Nanobody variants against a DUF1311 domain-containing protein

Target, a DUF1311 domain-containing protein: MKRFIPVLFCLLAVPAQALDCRQASSTPDIEQCARMTQEKTEQQLNTVYRRVLKQVEAVSANPETEEQGALKKNFIEAQRLWVKFREADCRNVYSYWSGGTIRGTMYLGCMQSRAEQRIKELQQFVENQ

Starting nanobody, numbered sequentially along the chain: QVQLQQSGGGLVQAGGSLRLSCAASGRTSSVYTMGWFRQAPGKEREFVGGIYLSVGLTTYADSVRGRFTISRDDAKATVYLQMNSLKPEDTAVYYCATTGDKPTGFRPENMAIWGQGTQVTVSS

Modelled complex:
């Protein structure tokens, strides 16, 4: 009698492979990498904005002029308008690429590029004072 | 000026489905993102998925990709989270949140406005 040893084929639950952005090649993976990079830049923008806003708040708290008293409000409004502008501008990029599979990556790239430029502008605001 | 009202949730068995709703009210024309987050007991709040409302681009955490789907009804200013193939690990309080007119993205620390939270419990 030949004894059949049942081969227990253990279906290893392959853990969801972590996305490696150095090797991303599919459109969904490239887009997710663009999202992660854009979100990292957004965090940097938020950090810089909050730091500059604190300096602006200090000026408006002890103003030497009426314009300095209004500076905080106007500074916050300028940033809100910039956010609105960026959304509209990058929506045009998304629409321009809407016939292709890379439109999400192009939108995220636009959002990131605008944030990088805004970081520089905010840093210059306090450096030129 | 923006409020988020959540609905849906509850108890479901593993493999089941639920749909969560997040209705925005107030100055919704300045709402550029809607994110879904969840917090299990003893854990930090984590990203589940989100939508860039100006373009309809959706994105998902790896743990839910393929099982969860975000959709919207612009007329009702409402975003939905359809959760399919639910697992016990999906048990958490689910929140919607938005950056409002602040910098975009889906990091919890960047969210300006949060919904009230909805319990989802997945039994095995």
């Amino acid at each position: 009698m030949k004894r059949f040893i049942p081969v227990l084929f253990c279906l290893l639950a392959v853990p969801a492979q972590a996305l490696d952005c150095r090797q991303a090649s599919s459109t969904p993976d490239i887009e997710q990498c663009a999202r992660m990079t854009q979100e990292k830049t957004e965090q940097q923008l938020n950090t810089v904005y909050r730091r500059v806003l604190k300096q602006v708040e200090a000026v408006s708290a002890n103003p030497e002029t009426e314009e300095q008293g209004a500076l905080k409000k106007n500074f916050i409004e300028a940033q809100r308008l910039w956010v609105k502008f960026r959304e509209a501008d990058c929506r045009n990029v998304y629409s321009y690429w809407s016939g292709g599979t890379i439109r999400g990556t192009m939108y995220l790239g636009c959002m990131q590029s605008r944030a990088e430029q805004r970081i520089k502008e905010l840093q210059q605001f306090v450096e030129n004072q | 000026q923006v409020q988020l009202q959540q609905s849906g949730g509850g108890l479901v068995q593993a493999g089941g489905s639920l749909r969560l709703s997040c209705a925005a009210s107030g100055r919704t024309s300045s709402v550029y993102t809607m994110g879904w987050f969840r917090q299990a007991p003893g854990k930090e709040r984590e990203f589940v998925g989100g939508i860039y409302l100006s373009v309809g681009l959706t994105t998902y955490a790896d743990s839910v990709r393929g099982r969860f789907t975000i959709s919207r009804d612009d007329a009702k200013a409402t975003v939905y989270l359809q959760m399919n193939s639910l697992k016990p690990e999906d048990t958490a309080v689910y929140y919607c949140a938005t950056t409002g007119d602040k910098p975009t993205g889906f990091r919890p620390e960047n969210m300006a406005i949060w919904g009230q939270g909805t319990q989802v419990t997945v039994s095995s």

Every structure and outcome here is a model's prediction, not an experimental measurement.

Variant 1. Y52I has a strongly unfavorable predicted effect on binding. In the starting design, the first incumbent, Y52 of CDR2 lies against target Y107 and L108. With isoleucine, the binder cannot be placed reliably, which suggests that a shorter, branched side chain cannot cover this hydrophobic patch as the ring does.

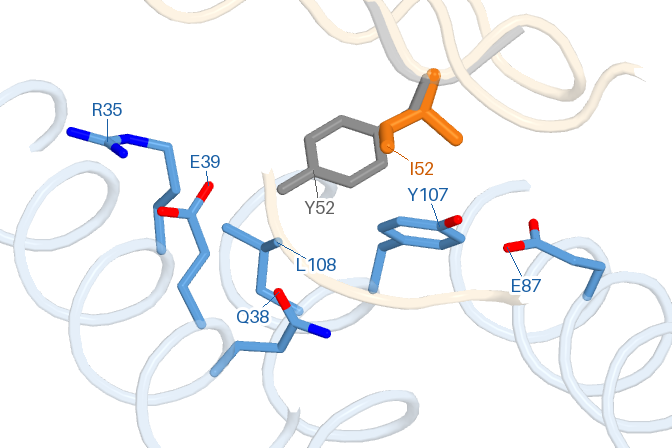
Y52I overlaid on the incumbent's pose near target Y107 and L108, with the old side chain gray, the new one orange and target residues blue. The close-ups each come from a single predicted structure, whose polar contacts are dashed; only those that persist from model to model count as bonds in the text.

Variant 2. Incorporating Y32V/F106I is expected to reduce affinity sharply. In the incumbent, Y32 of CDR1 rests on target V83, K84 and E87, while F106 of CDR3 makes a backbone hydrogen bond with target E39. Removing both rings leaves no dependable complex, and the cost of each cannot be separated.

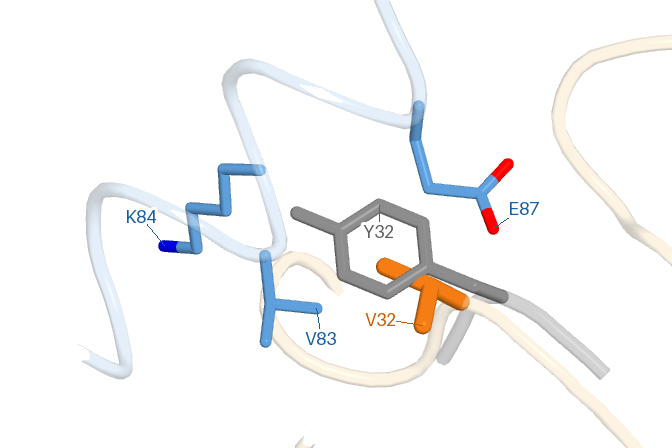
Y32V beside target V83, K84 and E87.

Variant 3. Swap in Y32E and the nanobody ends up a much weaker binder in the prediction. No credible binding geometry remains. Glutamate gives up the ring that covers target V83 and K84 and would bring negative charge near target E87, so lost packing and repulsion may both contribute.

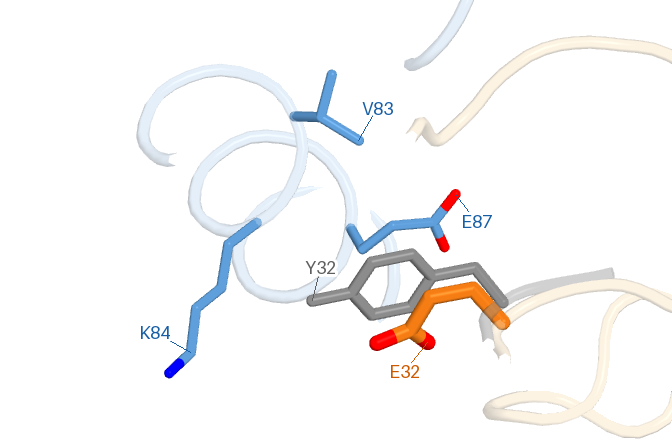
Y32E overlaid on the incumbent's pose, with target V83, K84 and E87.

Variant 4. Relative to the incumbent, Y32G/Y52W makes a far poorer predicted binder. Glycine removes the side chain that meets target V83, K84 and E87, and tryptophan asks for more room beside target Y107 and L108. Either could be responsible, and the complex is too uncertain to show new contacts.

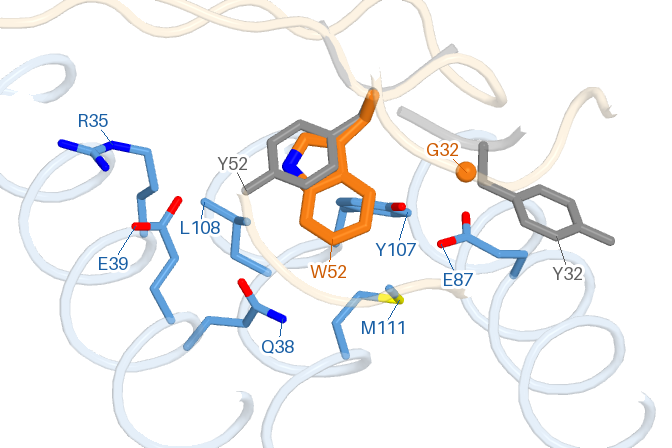
Y32G/Y52W overlaid on the incumbent's pose near target E87, Y107, L108 and M111.

Variant 5. D101W/G105H likely makes the nanobody a much looser binder, as modelled. Within CDR3, D101 forms a salt bridge with target R80, and G105 only grazes target E39. Tryptophan cannot keep that charge pair, and histidine may crowd the loop, although no trustworthy pose is available to check this.

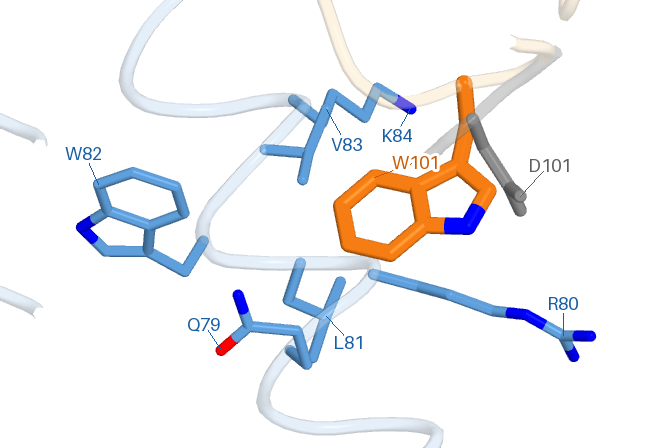
D101W overlaid on the incumbent's pose along target Q79 to K84.

Variant 6. For S54G/P103I, the computed effect on binding is strongly favorable. Binder P103 only brushes the target, whereas I103 settles against target E42, L45 and N46. Its CDR3 neighbor K102 gains packing on target Y49 and Q79 and a backbone hydrogen bond with Q79. In CDR2, S54G gives up a hydrogen bond to target E87. A better-seated CDR3 plausibly outweighs that loss, though neither replacement is tested alone. This variant becomes the incumbent.

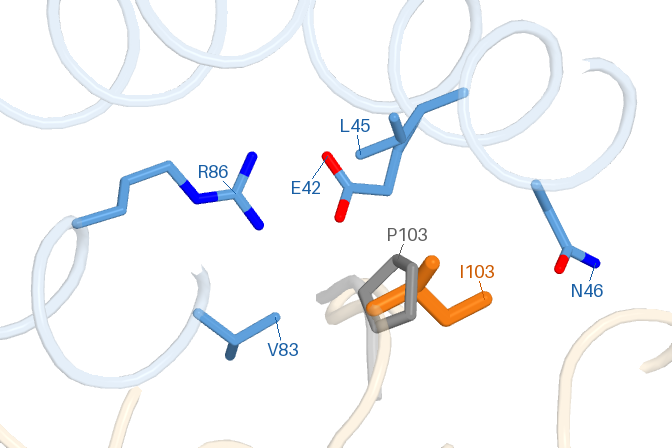
P103I among target E42, L45, N46, V83 and R86.

Variant 7. Incorporating D101N/I103P is predicted to lower affinity greatly. Asparagine lacks the charge that pairs with target R80, and restoring proline removes the isoleucine lying on target E42, L45 and N46. The binder has no reliable placement, perhaps because CDR3 loses two supports at once.

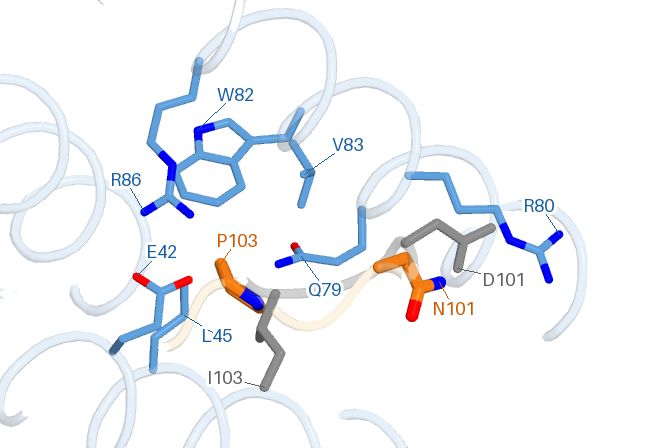
D101N/I103P overlaid on the incumbent's pose near target E42, L45 and R80.

Variant 8. Swap in K102P and the nanobody ends up a stronger predicted binder. Binder K102 holds a positive charge close to target R80. Proline keeps the packing on target Y49 and Q79 and adds R80, though the backbone hydrogen bond with Q79 goes. Binder R27 also leaves R80's vicinity, and framework R65 gains a salt bridge with target D29. Binder D101 trades its R80 salt bridge for a backbone hydrogen bond, and I103 exchanges target E42 for Y49. Less repulsion and a stiffer loop may explain the gain. K102P is carried forward.

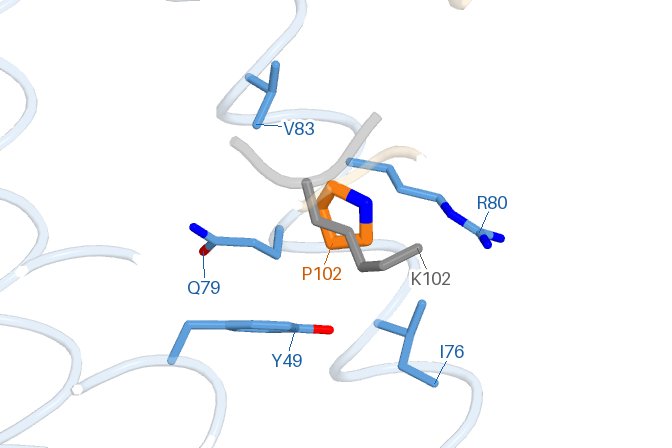
K102P beside target Y49, Q79 and R80.

Variant 9. Relative to the incumbent, Y32W/L57Q/T58Y/G105S is modelled as a far poorer binder. Binder Y32 contacts target V83, K84 and E87, and L57 of CDR2 sits on target G104, Y107 and L108, while binder T58 and G105 make only glancing contact. No convincing complex emerges. A bulkier ring at 32 or a polar amide at 57 could be at fault, but neither is isolated.

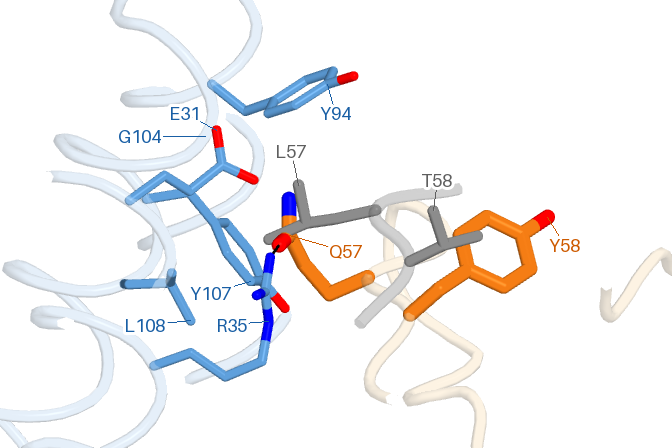
L57Q/T58Y near target E31, G104, Y107 and L108.

Variant 10. V31I/T33I/T59V/R107S is predicted to make the nanobody a tighter binder. In CDR3, S107 keeps arginine's contact with target Q43 and adds a hydrogen bond to it, plus a backbone hydrogen bond with target E39, perhaps because a small residue can approach more closely. In CDR2, V59 stays against target R35 without threonine's hydrogen bond, and binder Y60 gains a backbone hydrogen bond there. Binder L57 reaches target Y94, and D101 regains its salt bridge in place of the backbone bond, while I103 and F106 lose some packing. CDR1 positions 31 and 33 make no lasting target contact before or after. No single replacement can be credited, and all four enter the incumbent.

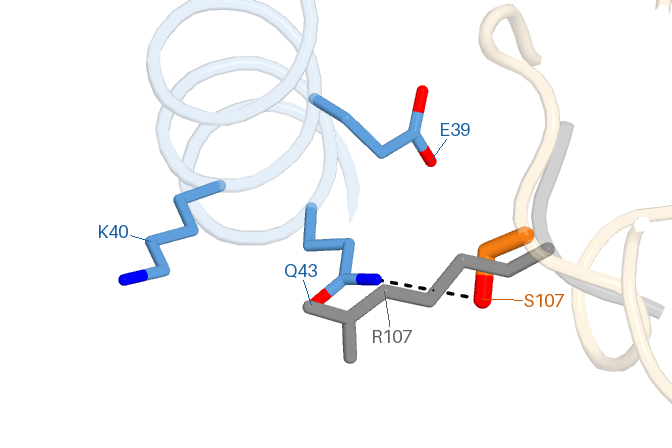
R107S beside target E39, K40 and Q43.

Variant 11. Y52I/L57M/P102Y/G105K has a strongly unfavorable computed effect on binding. The incumbent's Y52 now hydrogen bonds to target Q38 and shares target Y107 and L108 with binder L57. Binder P102 fits against target Y49, Q79 and R80, and G105 skims target E39 and E42. The variant cannot be positioned with confidence. Y52I, damaging alone in variant 1, may suffice, so little follows about the other three.

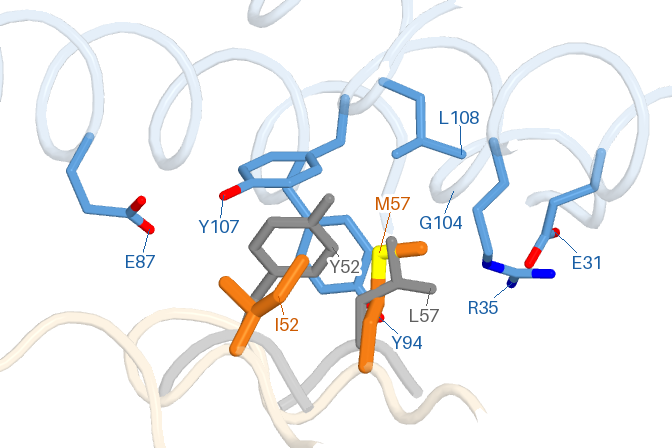
Y52I/L57M near target Y94, G104, Y107 and L108.

Variant 12. Incorporating Y32K/F106L is expected to reduce affinity. Binder K32 keeps target V83 but loses E87 despite their opposite charges, suggesting that this site values tyrosine's shape over charge. Binder L106 retains the backbone hydrogen bond with target E39. Elsewhere, binder N110 gains a hydrogen bond to target N46, but Y60 loses its backbone bonds with target Q32 and R35. Either replacement may contribute.

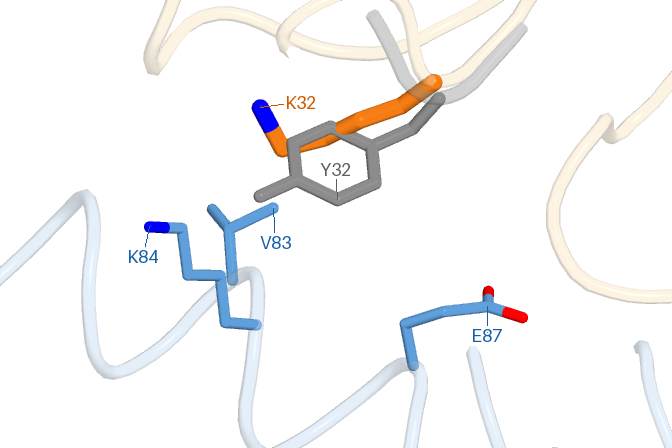
Y32K beside target V83, K84 and E87.

Variant 13. Swap in L57V/I103M/S107Q/E109Q and the modelled binder ends up much weaker. The shorter V57 no longer reaches target Y94 or G104. In CDR3, M103 trades target N46 for R50, Q107 loses both of serine's hydrogen bonds, and Q109 gains a backbone bond with target R50. The pose shifts, separating binder Y52 from target L108 and breaking binder Y60's backbone bonds, so the damage appears to be spread across the interface.

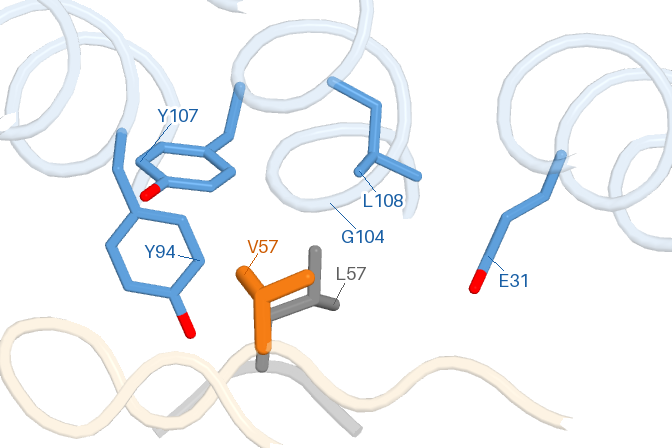
L57V near target Y94, G104, Y107 and L108.

Variant 14. Relative to the incumbent, T104E gives a roughly equivalent predicted binder. This CDR3 position keeps its packing on target V83 and its backbone hydrogen bond with target N46 but loses its contacts with target E42. A new hydrogen bond from binder E109 to target Q43 may compensate. The incumbent retains T104.

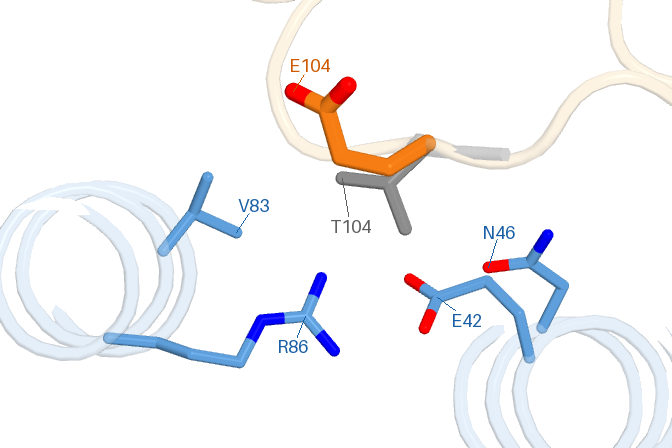
T104E among target E42, N46, V83 and R86.

Variant 15. I103Q likely makes the nanobody a looser binder, by prediction. Glutamine still lies against target N46 and Y49 and adds a hydrogen bond to target R50, while binder L57 loses target Y94. The local contacts do not explain the decline, though stripping water from the amide may cost more than the bond returns. I103 stays.

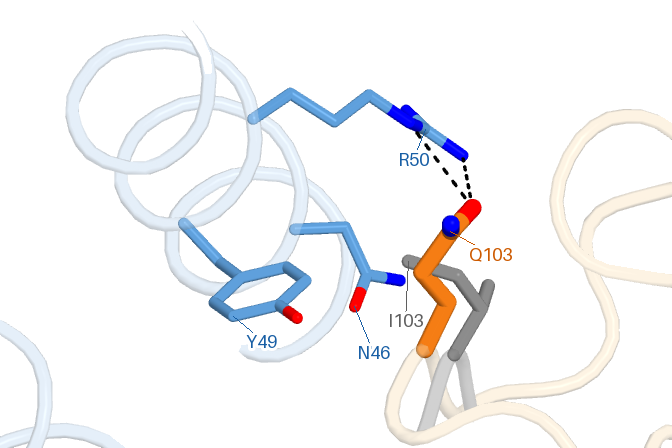
I103Q beside target N46, Y49 and R50.

The best design overall is variant 10, which carries V31I/T33I/S54G/T59V/K102P/P103I/R107S. Its interface is modelled confidently, and it is predicted to bind far better than the start.

Final sequence: QVQLQQSGGGLVQAGGSLRLSCAASGRTSSIYIMGWFRQAPGKEREFVGGIYLGVGLTVYADSVRGRFTISRDDAKATVYLQMNSLKPEDTAVYYCATTGDPITGFSPENMAIWGQGTQVTVSS

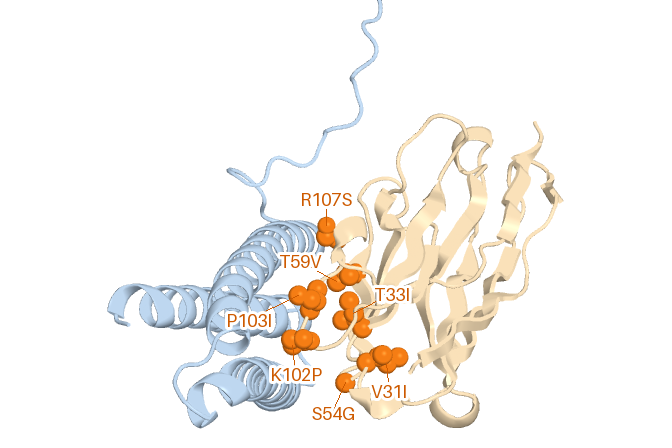
The final complex, with the target pale blue, the binder pale orange and side chains that differ from the start as orange spheres.

For this target, the predictions favor tyrosine at binder position 32, against target V83 and E87, and at 52, against target Y107 and L108. Binder V55 and L57 extend the hydrophobic cover to target Y94. In CDR3, they favor an acidic 101 for target R80, proline over lysine at 102, hydrophobic isoleucine at 103 against target N46 and Y49, and probably a small polar 107 near target E39 and Q43. Position 104 accepts threonine or glutamate. Framework Y60, D62 and R65 add polar contacts around target D29, Q32 and R35. The predictions argue against replacing the tyrosine at 32 or 52, placing positive charge beside target R80, or making 103 polar. Shortening L57 and neutralizing D101 also look risky, though that evidence comes only from combined replacements.